# Antibody substitutions against an LSM domain-containing protein

The site on this LSM domain-containing protein from Acidobacteriota posed a mixed chemical problem: across its helices, strands and loops, aromatic and aliphatic side chains lay beside charges and polar backbone. An antibody Fv had to cover the former without stranding the latter. All structures and binding outcomes here were computed, not measured.

Target sequence: MSNEAKYLRLLADNKTTIVVHLNGGEEFRGYIEYYDKRFIRLTRRGQPNLFIFKHDIKYLYEESNLPERQTA

Starting Fv: VH: QVQLQQSGDDLVKPGASVKLSCKASGYNSLLVFFDWIKQRPGQGLEWIGRIFELFENQYYNEIFKGKATLTVDISSSTAYIQLSSLSSEDSAVYFCARAAAAGQYMEYWGQGTSVTVSS VL: DIQMTQSPASLSASVGETVTITCRTSGDISSLLAWYQQKQGKSPQLLVYNAKNLGDGVPSRFSGSGSVTQYTLKISSLQPEDFGNYYCQHYYRDPFTFGGGTKVEIK

This is the structural model for those sequences.
């Protein structure tokens, strides 16, 4: 199992809340329901679940890891 | 503490290709980019592009598309830049860089690799 | 692309003086701007991130300010080790362009 697959499995098993930042600037919050080589499925509280292709994800972070973002 | 160790300097012929490496150590996160920056002798810094380690997605400055190809070996946390069809304009120092976490600024820098294109 | 106009291109100052370097952007970058120092023959080093936050171990005589399209790096009480080149960079959207640089020479 690749390091990518091991990490995604850990996120899915623990239902770790992540923030996904897309190439178009959109952000979505949720946890990974499942994934394959091309996409993730993000489950969101009180909103539709999303099918997100990995190549559309610019970056992501775990919600508990407070990123250094400018609050302008 | 993150350290970025770049490969040794290269002297290459015009028209050839070269592949430079940048190994990250002291680092556990797959959630950051490797960035590559070009600096020609006596000149400023020029952003080439970046690659997100987890998914290996590449983002290029348009002027380097076709010149530079970014890859990463996620198992060894090593990033690569391949420069093709080398000419004298490609003679430069090439730096790799990385943020500490999800930030997008470049907190850690490699020592640079000098590429000299001559016949 | 967001263009970065850095000024001055060079300056010369005595130890103990205060200098100011300016970076203007062609569009709002929401303070997603860093300042780097590069000494002759060395790699760049982070000074300031997100316009105003000092990097780890950076002396307090360095300060960043600004917003929207105008950003400033201030060096108070210049020291001999401060000579070198200074670059701004935005990371608002690709490409993450650098300013043209400012050479600081110490008399």
């Amino acid at each position: 199992m690749s390091n990518e697959a091991k990490y995604l499995r850990l996120l899915a098993d623990n239902k770790t809340t992540i923030v996904v930042h897309l190439n178009g600037g959109e952000e979505f919050r949720g946890y990974i329901e499942y994934y394959d080589k091309r996409f993730i499925r993000l489950t969101r509280r009180g909103q539709p679940n999303l099918f997100i292709f990995k190549h559309d994800i610019k970056y992501l972070y775990e919600e508990s890891n407070l990123p250094e973002r400018q609050t302008a | 503490q993150v350290q970025l160790q770049q490969s040794g300097d290269d002297l290459v012929k015009p028209g050839a290709s070269v592949k430079l490496s940048c190994k990250a150590s002291g680092y556990n996160s797959l959630l950051v980019f490797f960035d590559w920056i070009k600096q020609r002798p006596g000149q400023g810094l020029e952003w080439i592009g970046r690659i997100f380690e987890l998914f290996e997605n590449q983002y290029y400055n348009e002027i380097f598309k076709g010149k530079a190809t970014l890859t990463v070996d996620i198992s060894s946390s090593t990033a690569y830049i391949q420069l093709s069809s080398l000419s004298s304009e490609d003679s430069a120092v090439y730096f790799c860089a990385r943020a500490a976490a999800a930030g997008q600024y470049m907190e850690y820098w490699g020592q640079g690799t000098s590429v000299t294109v001559s016949s | 692309d967001i263009q970065m106009t850095q000024s001055p291109a060079s300056l010369s100052a005595s130890v103990g003086e205060t200098v100011t370097i300016t970076c203007r952007t062609s569009g709002d970058i929401s303070s997603l701007l860093a300042w780097y120092q590069q000494k002759q023959g060395k790699s760049p080093q982070l000074l300031v991130y997100n316009a105003k936050n000092l990097g780890d171990g950076v002396p307090s005589r360095f300060s960043g300010s600004g917003s929207v399209t105008q950003y400033t790096l201030k060096i108070s009480s210049l020291q001999p080790e401060d000579f070198g080149n200074y670059y701004c960079q935005h990371y608002y959207r690709d490409p993450f362009t650098f300013g043209g640089g400012t050479k600081v020479e110490i008399k």

Residues were numbered sequentially along each chain. Each mutant was compared with the parent sequence, the best design up to that point.

## Heavy Phe52 to Tyr, light Asn50 to Asp

Tyr52 in CDR-H2 with Asp50 in CDR-L2 gave a large predicted loss. Heavy Phe52 had rested against target Tyr59, while light Asn50 had grazed target Glu68 and Arg69. The mutant could not be placed reliably, leaving a buried hydroxyl or an unwelcome charge as possible causes.

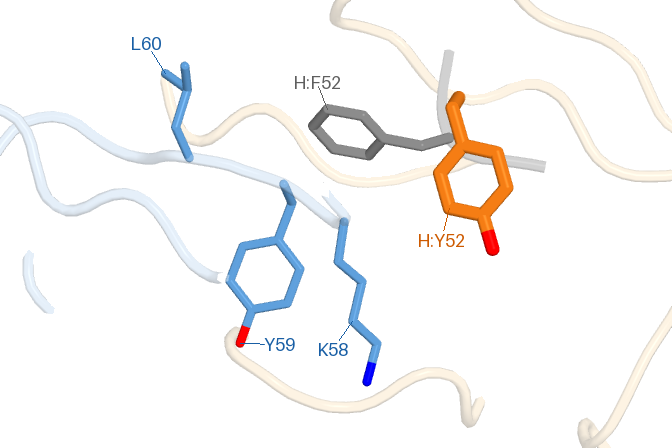
Heavy Phe52 to Tyr with target Lys58, Tyr59 and Leu60; close-ups show old side chains gray, new ones orange and target residues blue. These views use one predicted model apiece and draw its polar contacts as dashes; the discussion ignores those that don't recur across predictions.

## Heavy Phe55 to Lys, light Tyr49 to His

With Lys55 in CDR-H2 and His49 in the light framework, predicted binding was sharply reduced. Heavy Phe55 had nestled among target Glu4, Leu8, Lys54, Ile57 and Leu60, and light Tyr49 had met target Glu68. No dependable complex emerged; a charge probably suited Phe55's largely nonpolar surroundings poorly.

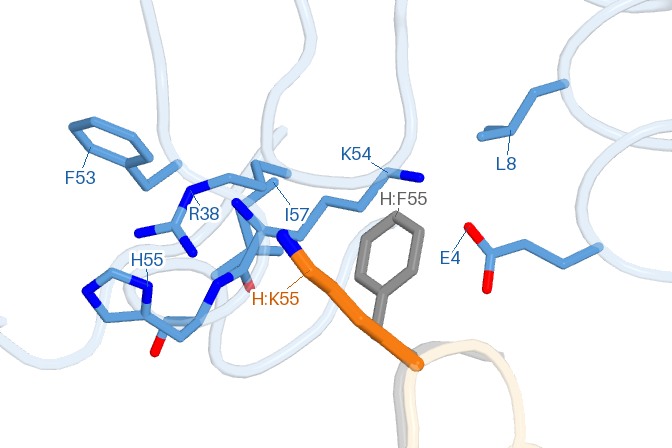
Heavy Phe55 to Lys, overlaid on the earlier pose, with target Leu8, Lys54 and Ile57.

## Heavy Gly103 to Arg, light Ser31 to Phe

Arg103 in CDR-H3 and Phe31 in CDR-L1 produced a large predicted gain and were carried forward. Light Phe31 reached target loop residues Gln70 and Thr71, with which serine had made no stable contact. Heavy 103 had no persistent partner before or after. Added buried surface was a plausible explanation, although neither substitution was tested alone.

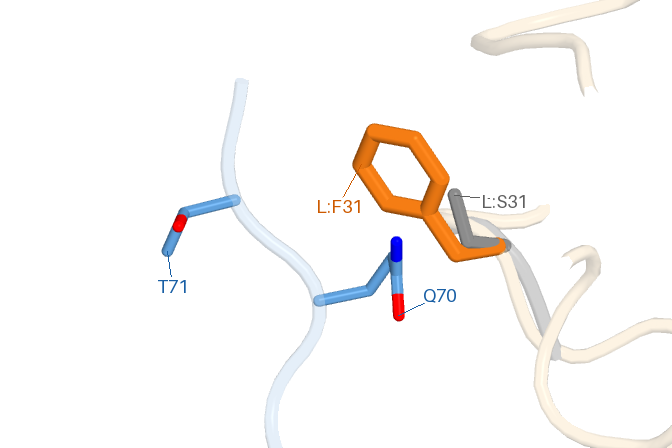
Light Ser31 to Phe, with the old binder overlaid on the new pose, beside target Gln70 and Thr71.

## Heavy Glu53 to Lys and Met106 to Ile, light Leu32 to Tyr

Lys53 in CDR-H2, Ile106 in CDR-H3 and Tyr32 in CDR-L1 were together predicted to be helpful, and joined the parent sequence. None of these positions engaged the target steadily in either form, and light Phe31 and Lys52 lost touch with target Gln70. Contacts did not explain the gain.

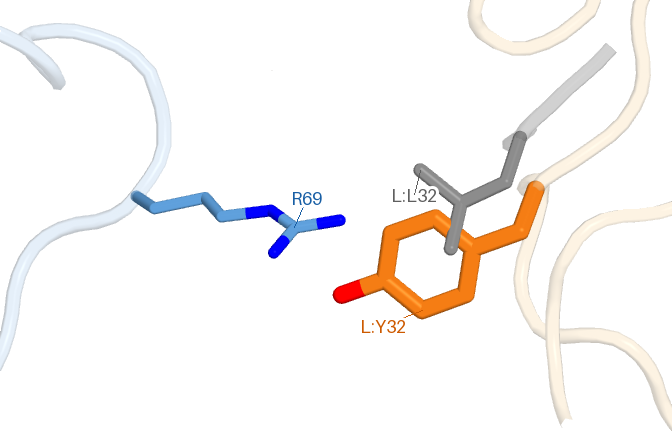
Light Leu32 to Tyr with target Arg69.

## Heavy Phe33 to Tyr, Phe55 to Leu and Tyr59 to Leu

Tyr33 in CDR-H1 with Leu55 and Leu59 in CDR-H2 made the Fv much less likely to bind, by the model. Heavy Phe33 had leaned on target Tyr59, and heavy Tyr59 had hydrogen-bonded to target Asn23 and the Ile57 backbone. Leucine could neither form such bonds nor match Phe55's flat ring, which may explain why the placement became uncertain.

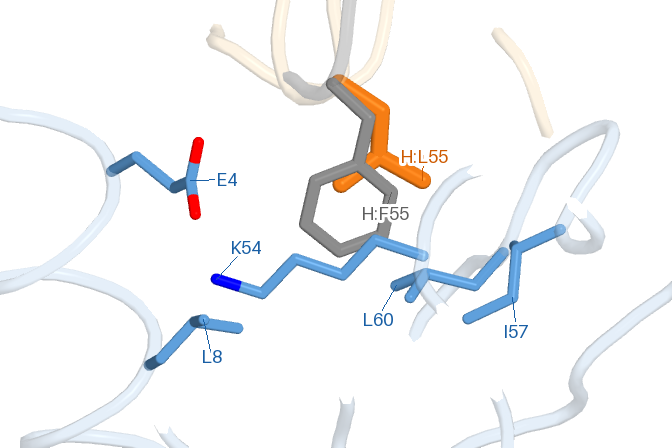
Heavy Phe55 to Leu, overlaid on the earlier pose, with target Leu8, Ile57 and Leu60.

## Heavy Leu31 to Ile and Phe52 to Leu

A large predicted loss followed Ile31 in CDR-H1 and Leu52 in CDR-H2. Heavy Leu31 had fitted against target Tyr7, Leu60 and Tyr61, and heavy Phe52 against target Tyr59. The mutant's position was unresolved. Both replacements were hydrophobic, suggesting that shape mattered at one or both sites.

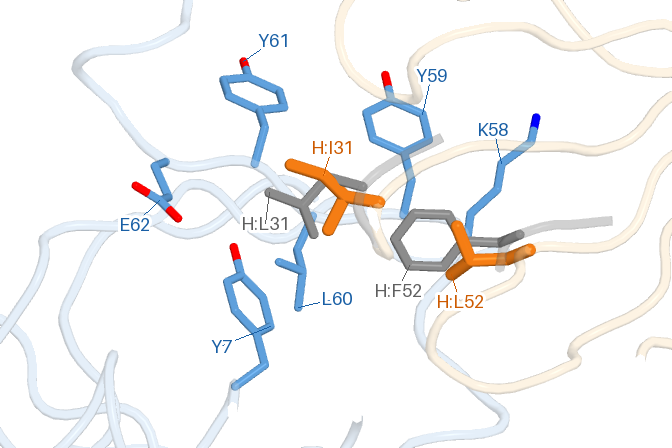
Heavy Leu31 to Ile and Phe52 to Leu with target Tyr7, Tyr59, Leu60 and Tyr61.

## Heavy Phe55 to Gln and Gln104 to Ile

Gln55 in CDR-H2 with Ile104 in CDR-H3 was predicted to be very harmful. No trustworthy arrangement was found. An amide probably replaced the ring poorly beside target Leu8 and Leu60, but heavy Gln104's contact with target Tyr59 could also have mattered.

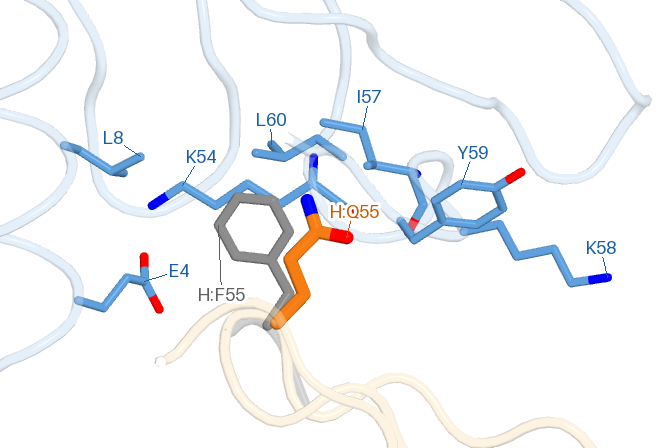
Heavy Phe55 to Gln, overlaid on the earlier pose, with target Leu8, Ile57 and Leu60.

## Heavy Gln58 to Lys

Lys58 in CDR-H2 left predicted binding essentially unchanged and was not retained. Neither side chain held a target contact, which probably explained the tolerance. Light Phe31 regained target Gln70 without evident benefit.

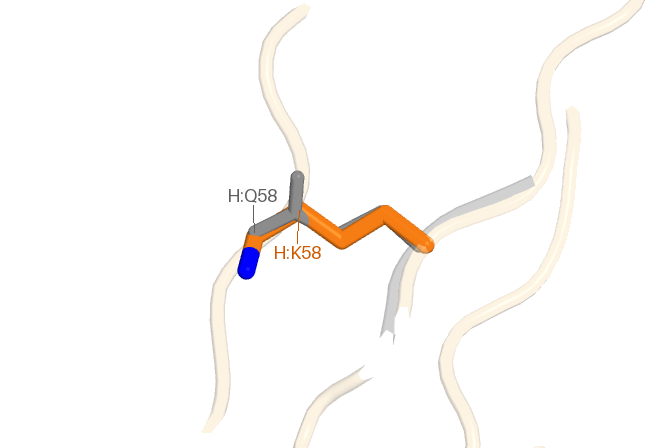
Heavy Gln58 to Lys, with no target residue close enough to draw.

## Heavy Phe55 to Tyr and Tyr59 to Lys

Predicted binding was greatly reduced by Tyr55 and Lys59 in CDR-H2. The mutant had no convincing placement. Position 55 kept its ring but added a hydroxyl near nonpolar residues, while lysine replaced a hydrogen-bonding ring beside target Lys58, where it risked charge repulsion.

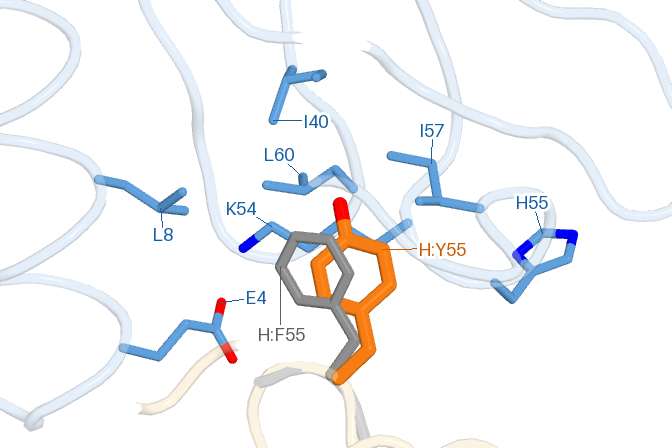
Heavy Phe55 to Tyr, overlaid on the earlier pose, with target Leu8, Ile57 and Leu60.

## Heavy Asn57 to Leu

Leu57 in CDR-H2 alone caused a large predicted loss. Asparagine had hydrogen-bonded to the backbone of target Lys54 and Ile57; leucine only brushed target Ile57 and Lys58. Heavy Tyr59 also traded its bond to target Asn23 for one to the Lys58 backbone. The exposed target backbone apparently needed a polar partner.

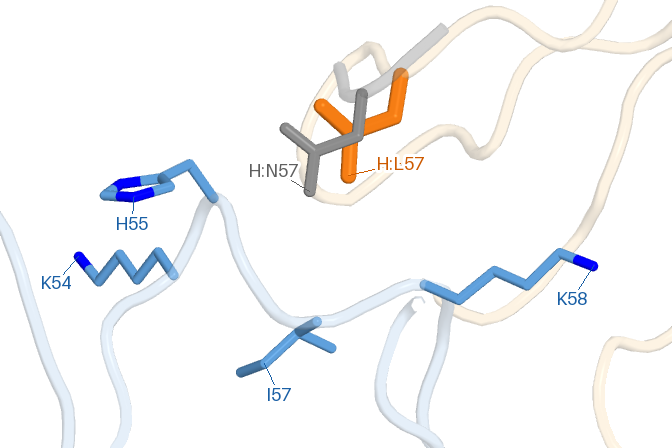
Heavy Asn57 to Leu with target Lys54, His55, Ile57 and Lys58.

## Heavy Leu31 to Pro, Phe55 to Tyr and Ala101 to Val

Pro31, Tyr55 and Val101, one in each heavy CDR, were predicted to be strongly harmful. The complex could not be modelled with confidence. Proline may have distorted CDR-H1, the hydroxyl may have fitted poorly, or valine may have crowded target Tyr59, which alanine had touched.

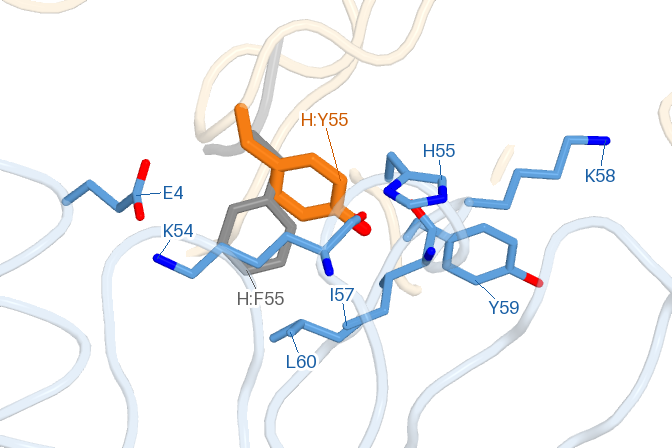
Heavy Phe55 to Tyr, overlaid on the earlier pose, with target Glu4, Ile57 and Leu60.

## Heavy Ala100 to Asp and Arg103 to Gly

Asp100 and the restored Gly103 in CDR-H3 brought a large predicted loss. Neither position had steady target contacts before or after, yet heavy Phe55 left target Leu8 and heavy Asn57 lost its bond to the target Lys54 backbone. Altered loop shape or charge may have acted indirectly.

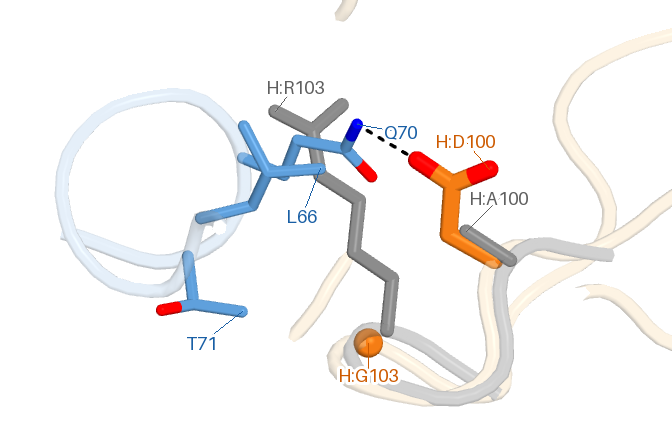
Heavy Arg103 to Gly and Ala100 to Asp with target Leu66, Gln70 and Thr71.

## Light Phe96 to Leu

Leu96 in CDR-L3 improved predicted binding and entered the parent sequence. Neither residue contacted the target consistently, but heavy Phe52 gained target Lys58, heavy Asn57 gained His55, and light Phe31 regained Gln70. The smaller side chain may have let neighbouring loops settle closer.

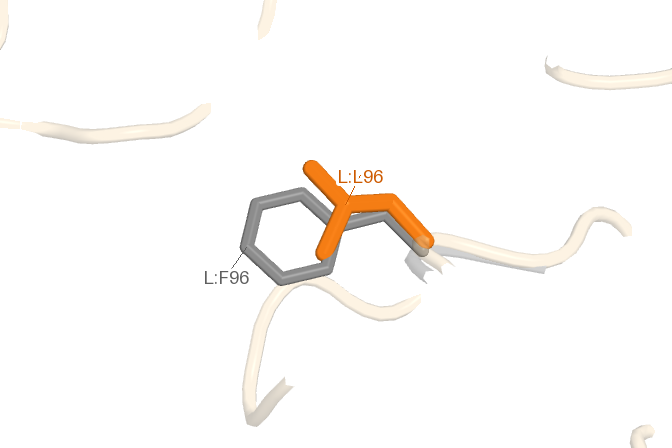
Light Phe96 to Leu, with no target residue close enough to draw.

## Heavy Leu31 to Tyr, light Phe31 to Tyr

Tyrosines in CDR-H1 and CDR-L1 left the mutant far less likely to bind, by the model. Heavy Tyr31 kept target Leu60 and Tyr61 and hydrogen-bonded to Glu62, but gave up Tyr7. Light Tyr31 lost phenylalanine's hold on target Gln70, Thr71 and Ala72, and several CDR-H2 contacts disappeared. The new bonding apparently could not offset the lost packing.

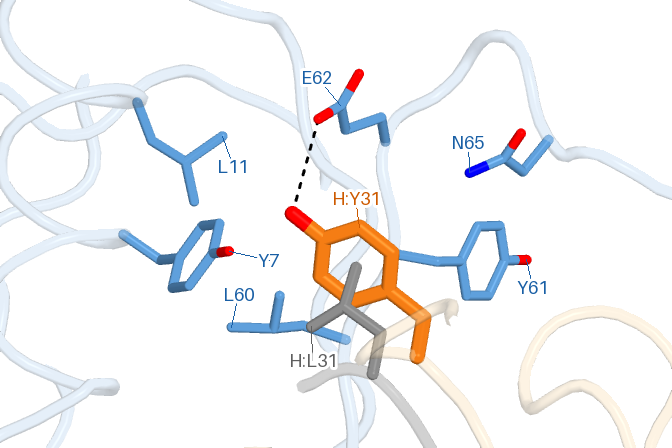
Heavy Leu31 to Tyr with target Tyr7, Leu60, Tyr61 and Glu62.

## Heavy Phe33 to Trp and Tyr59 to Phe, light Asp94 to Asn

Trp33 in CDR-H1, Phe59 in CDR-H2 and Asn94 in CDR-L3 gave a large predicted loss. Heavy Trp33 retained target Tyr59 but lost Lys58. Heavy Phe59, lacking the hydroxyl, no longer bonded to target Asn23 or the Ile57 backbone. Light Asn94 merely skimmed target Lys58, where aspartate had formed a salt bridge. Any of these could have contributed.

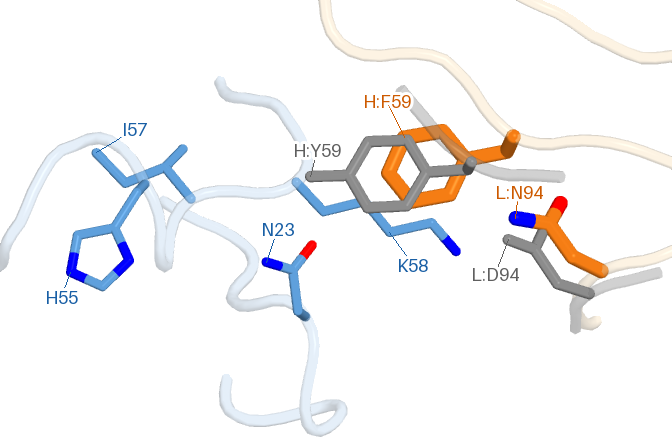
Heavy Tyr59 to Phe and light Asp94 to Asn with target Asn23, Ile57 and Lys58.

## The resulting design and the target's preferences

The best design carried heavy Glu53 to Lys, Gly103 to Arg and Met106 to Ile, and light Ser31 to Phe, Leu32 to Tyr and Phe96 to Leu. Its interface was modelled confidently, with predicted binding much improved over the start.

Final Fv: VH: QVQLQQSGDDLVKPGASVKLSCKASGYNSLLVFFDWIKQRPGQGLEWIGRIFKLFENQYYNEIFKGKATLTVDISSSTAYIQLSSLSSEDSAVYFCARAAAARQYIEYWGQGTSVTVSS VL: DIQMTQSPASLSASVGETVTITCRTSGDISFYLAWYQQKQGKSPQLLVYNAKNLGDGVPSRFSGSGSVTQYTLKISSLQPEDFGNYYCQHYYRDPLTFGGGTKVEIK

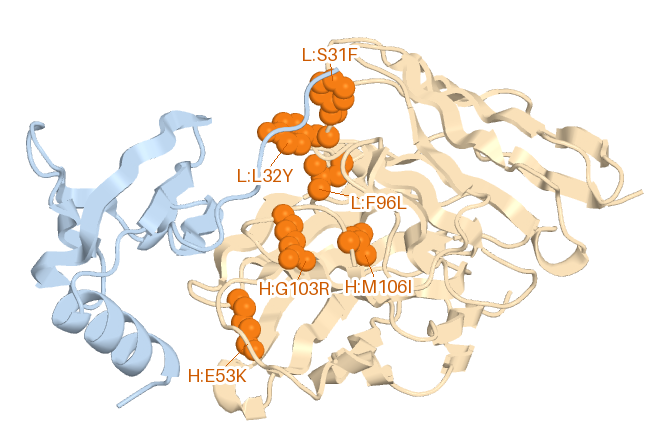
The final complex, with target pale blue, binder pale orange and side chains differing from the start as orange spheres.

The predictions favored a closely fitted hydrophobic core: heavy Phe55 against target Leu8, Ile57 and Leu60, heavy Leu31 against target Tyr7, Leu60 and Tyr61, and heavy Phe33 and Phe52 against target Lys58 and Tyr59. Around it they favored polar partners: heavy Asn57 for the target backbone, heavy Tyr59 for that backbone and Asn23, and light Asp94 for target Lys58. Light Phe31 extended coverage to target Gln70 through Ala72, and the gains otherwise involved positions outside direct contact.

The predictions disfavored adding charges or hydroxyls to the core, reshaping its side chains, or stripping its polar partners. Most of this evidence came from combined substitutions; the clearest single warning was against replacing heavy Asn57 with nonpolar leucine.